Mutating a nanobody against an acyl carrier protein

Target, the acyl carrier protein of Candidatus Borkfalkia ceftriaxoniphila: MEAENTVRNIVWQNCNGGEMPELDTELKDLNLDSLSFIAVIVGLEEAFGFEFKDEELNVYGYRTVRDLLSRVQKSREDITCII

Starting nanobody: QVQLVESGGGVVQPGRSLRLSCAASGSVSNIALSGWYRQAPGKQRELVASIFSRDGRTNYADSVKGRFTISRDNSKNTMYLQMNSLKPEDTAVYYCYAYVLYFDDGEFVGASRYWGQGTQVTVSS

Predicted starting complex, target first:
């Protein structure tokens, strides 16, 4: 829940106004340009303390806001389990 | 491809200032975002600062807010990190980085991430 709201806020801060996006909102419908997409990527890295892999810096890997949340949650599960 | 070269590191006393430079060459027109990471011995690297190419928007780690300033000179393809009020905790190797956009048939696909070789900053008496 905290991660969900953080991801939604980071996406919201980098789209052109409007209401806070829902998890099932498609990123293409938010009019995120290339710069805004990178801003979201870096914002998630900063907020959750991980780095996306190079192959994950591709727009085709994320259709919805939920896909970004799922990627973030995987990094947190990996850190918790390993450490 | 983009090449990044850092300079400006050194040894200084606490409370002093340094200015780091990062010169970019190659396919520099597609740099979307650039910035600085640092890595202290025995620690994970941490994001220090970033700056967006289009609007100059900046972000800083909480540990450096109010002390460090990132800026860019587009005519020289050079990014700077002004580090004021340096503390021993700022001792690290500082790396510049850049996210470079790539497109397929005019459509944005993703980014590639490039790193410099790093420059040492040491803050000690």
């Amino acid at each position: 829940m905290e991660a969900e709201n953080t991801v939604r806020n980071i996406v919201w801060q980098n789209c052109n106004g409007g209401e806070m996006p829902e998890l099932d909102t498609e990123l293409k419908d938010l009019n995120l340009d290339s710069l805004s997409f990178i801003a979201v990527i870096v914002g998630l890295e900063e907020a959750f303390g991980f780095e996306f892999k190079d192959e994950e810096l591709n727009v085709y890997g994320y259709r919805t806001v939920r896909d970004l949340l799922s990627r973030v949650q995987k990094s947190r599960e990996d850190i918790t389990c390993i450490i | 491809q983009v090449q990044l070269v850092e300079s400006g590191g050194g040894v200084v006393q606490p409370g002093r200032s340094l200015r780091l430079s990062c010169a970019a060459s190659g396919s520099v027109s597609n740099i979307a975002l650039s910035g600085w990471y640092r890595q202290a011995p025995g620690k994970q690297r941490e994001l220090v600062a970033s700056i967006f190419s289009r609007d100059g928007r900046t972000n800083y780690a909480d540990s450096v807010k109010g002390r460090f300033t990132i800026s860019r000179d587009n005519s020289k393809n050079t990014m700077y990190l002004q580090m004021n009020s340096l503390k021993p905790e700022d001792t690290a190797v500082y790396y510049c980085y850049a996210y470079v956009l790539y497109f397929d048939d005019g459509e944005f696909v993703g980014a590639s991430r490039y790193w410099g070789q790093g420059t040492q900053v040491t803050v000690s008496s």

The site was mostly helical. It included a hydrophobic patch (L35, F37, I38, A39, V42), an acidic flank (E45, E46, E51, D54) and the stretch from L57 to Y60. Numbering is sequential along each chain and follows no antibody scheme. All structures and changes in binding here were predicted, and none was measured. Each mutant was built on and compared with the reference, meaning the best design up to then.

The first mutant combined V109->T and R113->P in CDR3. V109 had a backbone hydrogen bond with target V59 and lay against Y60. R113 formed salt bridges with target E45 and D54, hydrogen-bonded to the F52 backbone and leaned on L57. Computed binding went down sharply, and no reliable complex emerged. Proline removes the charge and constrains the backbone, making it the likelier cause, though the mutations were not separated.

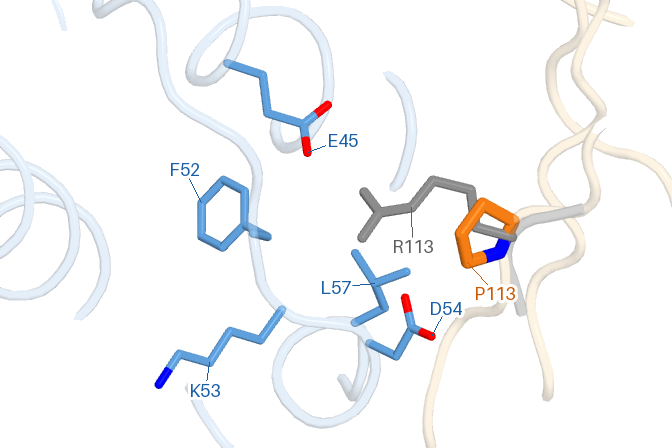
R113->P laid onto the earlier pose near target E45, D54 and L57, with the old side chain gray, the new one orange and target residues blue. These views use one predicted model apiece and draw its polar contacts as dashes; the description keeps to bonds found in a majority of the models.

A111->H changed a CDR3 residue whose backbone hydrogen-bonded to that of target L57. The mutant ranked far lower, with no dependable placement on the target. A ring probably cannot fit where the two backbones come so close.

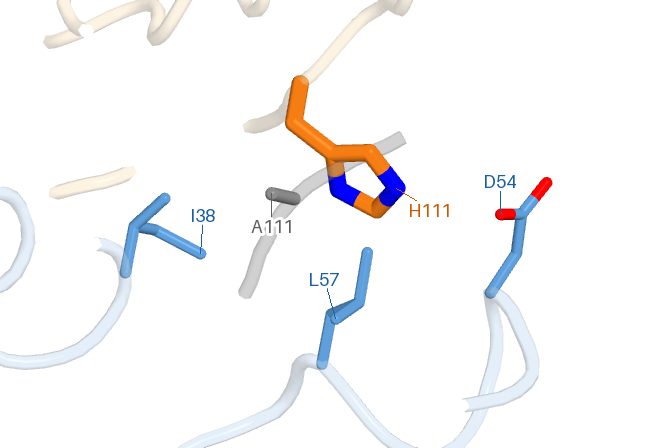
A111->H with target I38, D54 and L57.

N59->K, in CDR2, replaced a residue that only grazed target E46. Predicted binding was essentially unchanged. The lysine did form a salt bridge with E46, but an exposed ion pair may barely repay the cost of shedding water.

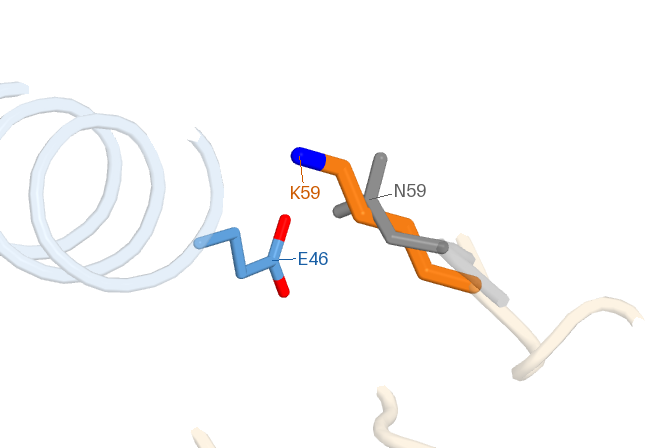
N59->K with target E46.

S53->I altered a CDR2 serine with no lasting target contact. The modelled interface improved, and this became the reference. Isoleucine made no steady contact either, so the contacts do not explain the gain.

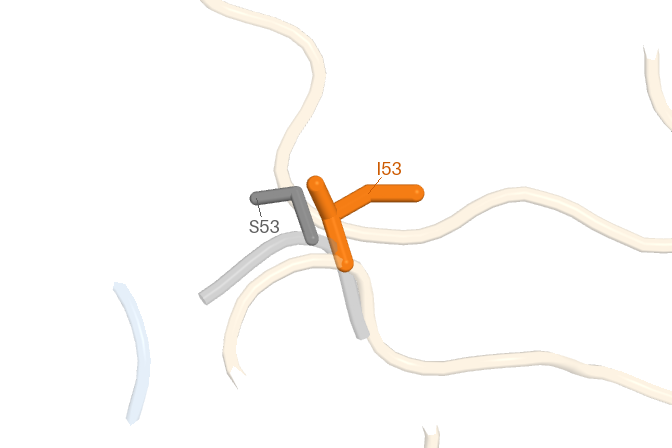
S53->I, with no target residue near enough to draw.

R54->K came together with R113->G. Binder R54 paired with target D33 and rested on L35, while R113 held the acidic flank. The mutant was predicted to bind worse. It adopted a different pose, in which K54 just brushed target E46 and G113 had no stable partner. Losing the salt bridges at 113 plausibly let the binder shift, although either mutation could have contributed.

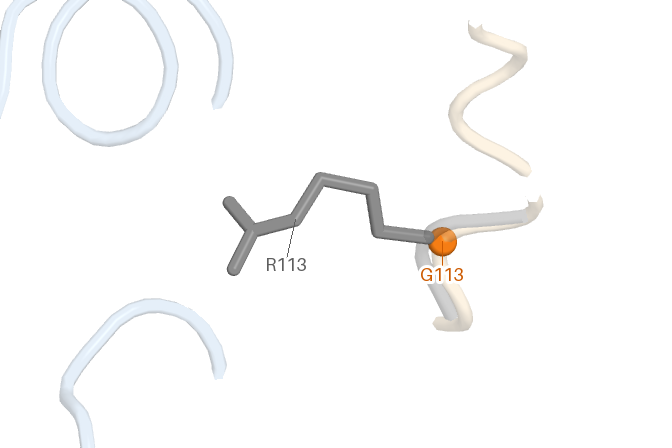
R113->G, with the old binder laid onto the new pose and no target residue near enough to draw.

L101->I and F108->R changed CDR3 residues that sat against target S34 and I38, and S34, F37 and V59, respectively. The predicted effect was strongly negative, and the pose became uncertain. A charge among those largely nonpolar neighbours is a likely problem, but isoleucine's different branching may also have mattered.

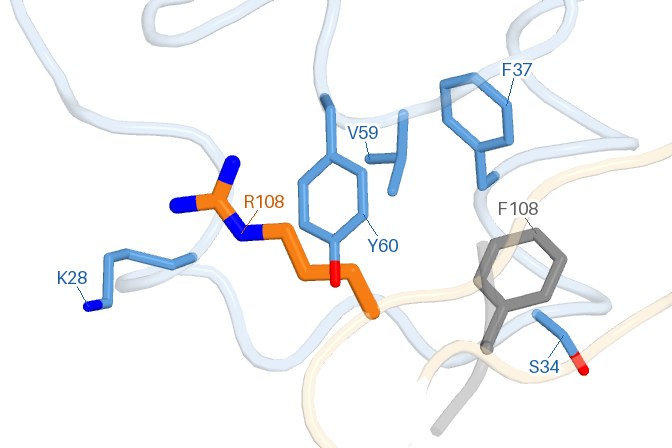
F108->R with target S34, F37, V59 and Y60.

F108->Y added only a hydroxyl to the ring touching target S34, F37 and V59. The modelled interface deteriorated severely. Tyrosine hydrogen-bonded to the target L57 backbone but left F37. Binder V109 lost its hold on V59 and Y60 and bonded to N58 instead, and binder F52 came off L35. Accommodating the hydroxyl apparently pulled the loop out of register.

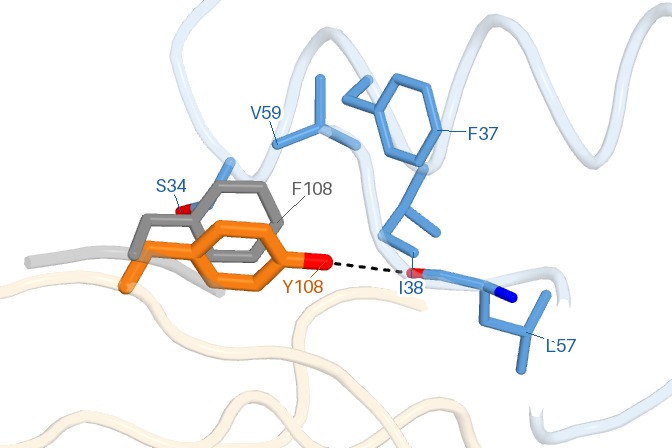
F108->Y with target S34, F37, L57 and V59.

V109->I and R113->K were conservative changes to the residues holding target V59 and Y60 and the E45/D54 pair. The mutant ranked about level with the reference. Isoleucine kept the valine's contacts, lysine bridged target E45 and E51, and binder E107 gained a hydrogen bond to Y60. Keeping a positive charge on the acidic flank seemed sufficient here, even with a change of partner.

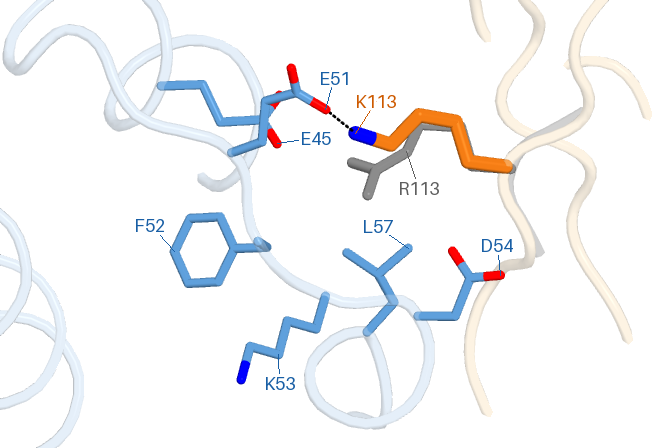
R113->K with target E45, E51 and D54.

L33->H, in CDR1, replaced a leucine resting on target V42. Computed binding went up, and the mutation was kept. Histidine still touched V42, while target I38 gained contact with binder F52 and lost it with A111. Subtle repacking may have helped, but no new bond accounted for the result.

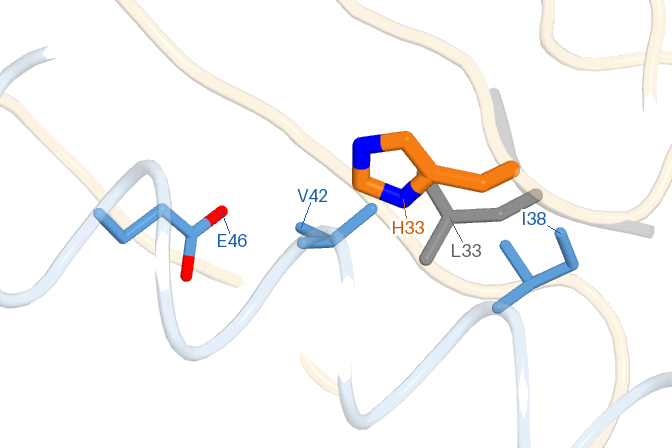
L33->H with target I38, V42 and E46.

A32->L enlarged the neighbouring residue, which touched target I38. This mutant was predicted to bind much worse. Leucine reached both L35 and I38, but binder L101 lost contact with L35 and binder R54 lost its salt bridge to D33. The added bulk probably displaced its neighbours.

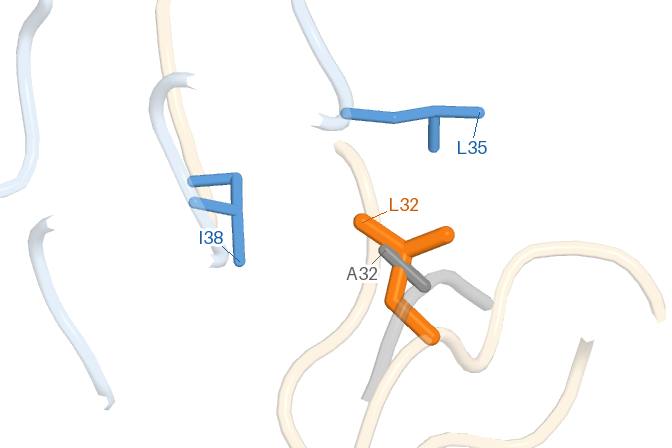
A32->L with target L35 and I38.

F52->L was paired with Y102->R. Binder F52 covered target I38, A39 and V42, and Y102 had no consistent contact. The predicted effect was positive, so both were carried forward. Leucine retained A39 and V42, and R102 skimmed target L57 and N58. Binder R54 gave up D33 and bonded to N14, while Y99 moved off I38 and L57 and packed against E45. A smaller residue at 52 might seat better, or the added charge might suit this acidic target; neither was tested alone.

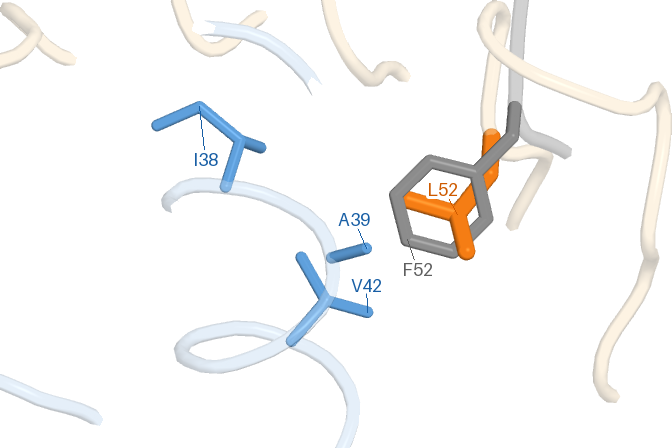
F52->L with target I38, A39 and V42.

V109->E put a charge on the residue bonded to target V59 and lying against Y60. Computed binding hardly moved. Glutamate preserved both contacts, suggesting that the backbone matters more than the side chain here.

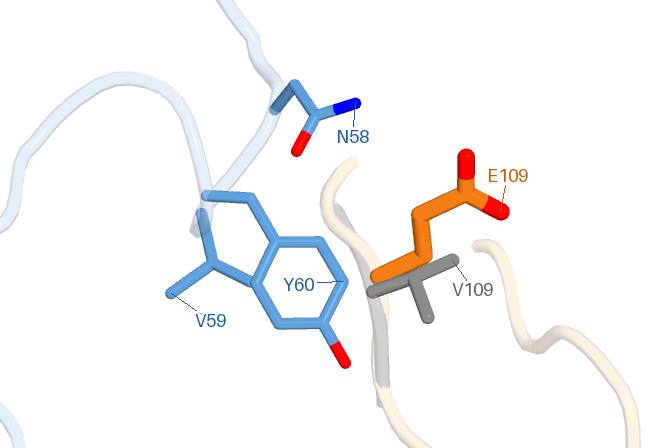
V109->E with target N58, V59 and Y60.

R54->K was next combined with D55->G. By then R54 hydrogen-bonded to target N14 and S36 and touched L35, while D55 had no regular partner. The mutant ranked higher and became the reference. Lysine kept those contacts, added a bond to the N14 backbone and packed against S36; glycine stayed clear of the target. Target E46 traded a hydrogen bond with binder S50 for a salt bridge with R57. The shorter lysine may fit this polar spot better, though glycine could have helped the loop adjust. This also pointed to R113->G as the trouble in the earlier pairing.

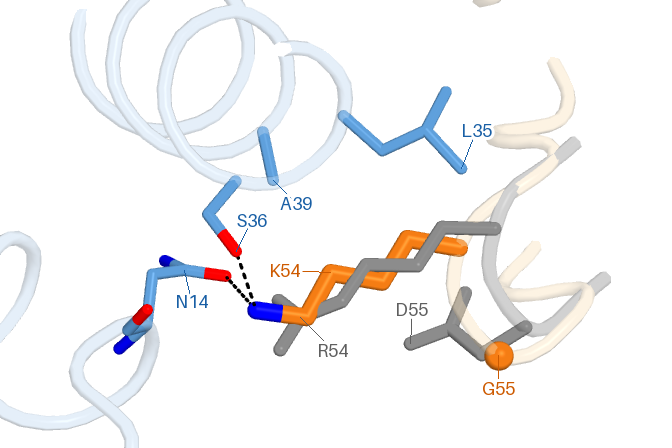
R54->K and D55->G with target N14, L35, S36 and A39.

R113->N, on its own, replaced the arginine contacting target E45, D54, F52 and L57. The predicted effect was large and negative, leaving no trustworthy pose. Asparagine is short and neutral, so it presumably could not engage the acidic flank, consistent with the proline and glycine mutants.

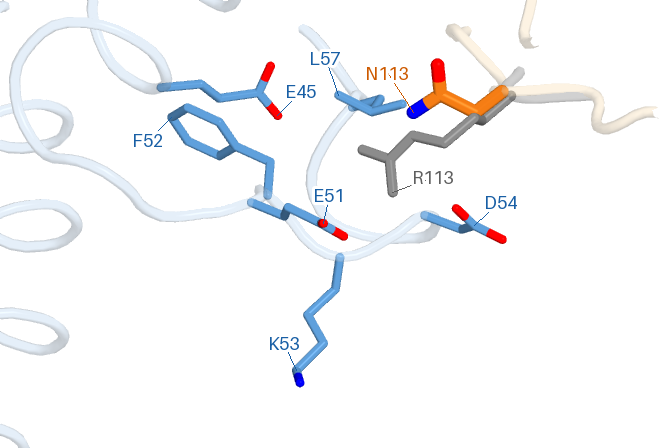
R113->N laid onto the earlier pose near target E45, E51 and D54.

R57->Y changed the CDR2 arginine paired with target E46. The ranking stayed about the same. Tyrosine found no steady partner, but binder L47 and S50 took up contact with E46, which may have compensated.

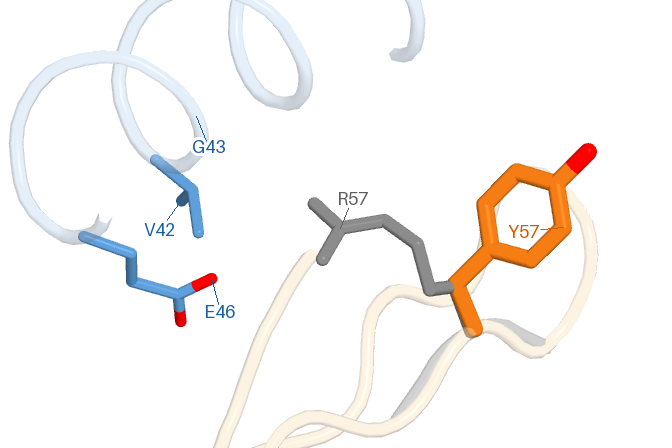
R57->Y with target V42, G43 and E46.

H33->N and G55->D changed the residue on target V42 and restored the aspartate at a position without stable contact. The predicted effect was neutral. Asparagine still touched V42, and D55 remained unengaged. Binder L47 and S50 again replaced R57 at target E46, and the Y37 bond to target E51 and a K54 bond to N14 were lost. Neither histidine nor glycine appeared essential, unless their effects cancelled.

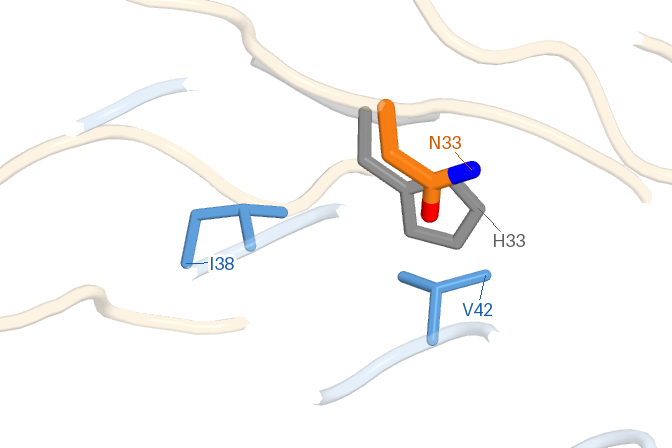
H33->N with target I38 and V42.

The best design overall carried L33->H, F52->L, S53->I, R54->K, D55->G and Y102->R. It ranked far higher than the start and had a confidently modelled interface, in which I53 now lay against target L35.

Final nanobody: QVQLVESGGGVVQPGRSLRLSCAASGSVSNIAHSGWYRQAPGKQRELVASILIKGGRTNYADSVKGRFTISRDNSKNTMYLQMNSLKPEDTAVYYCYAYVLRFDDGEFVGASRYWGQGTQVTVSS

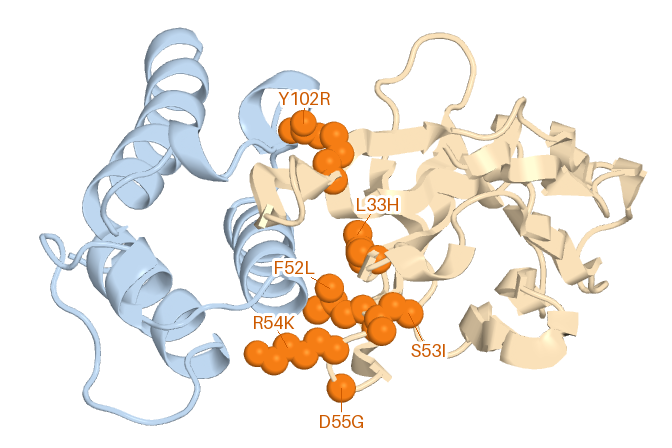
The final complex, with the target pale blue, the binder pale orange and side chains differing from the start as orange spheres.

The predictions favor a binder that keeps its CDR3 anchors. Position 113 wants a long positive side chain facing target E45 and its acidic neighbours: arginine, or apparently lysine. Position 108 favors phenylalanine against target S34 and F37. The backbones of 109 and 111 should stay paired with target V59 and L57, with a small residue at 111 and considerable freedom at 109. Binder Y99 on V42 and E45, and framework R45 on E51, also supported the final interface but were never varied.

Around the hydrophobic patch, the favored set was alanine at 32, histidine or perhaps asparagine at 33, leucine at 52 and 101, and isoleucine at 53, with K54 bonding to target N14 and S36. Some of these were only tested in pairs. The predictions argue against bulk at 32 or 111, a hydroxyl or probably a charge at 108, and a neutral residue at 113, and they showed little reward for salt bridges to target E46.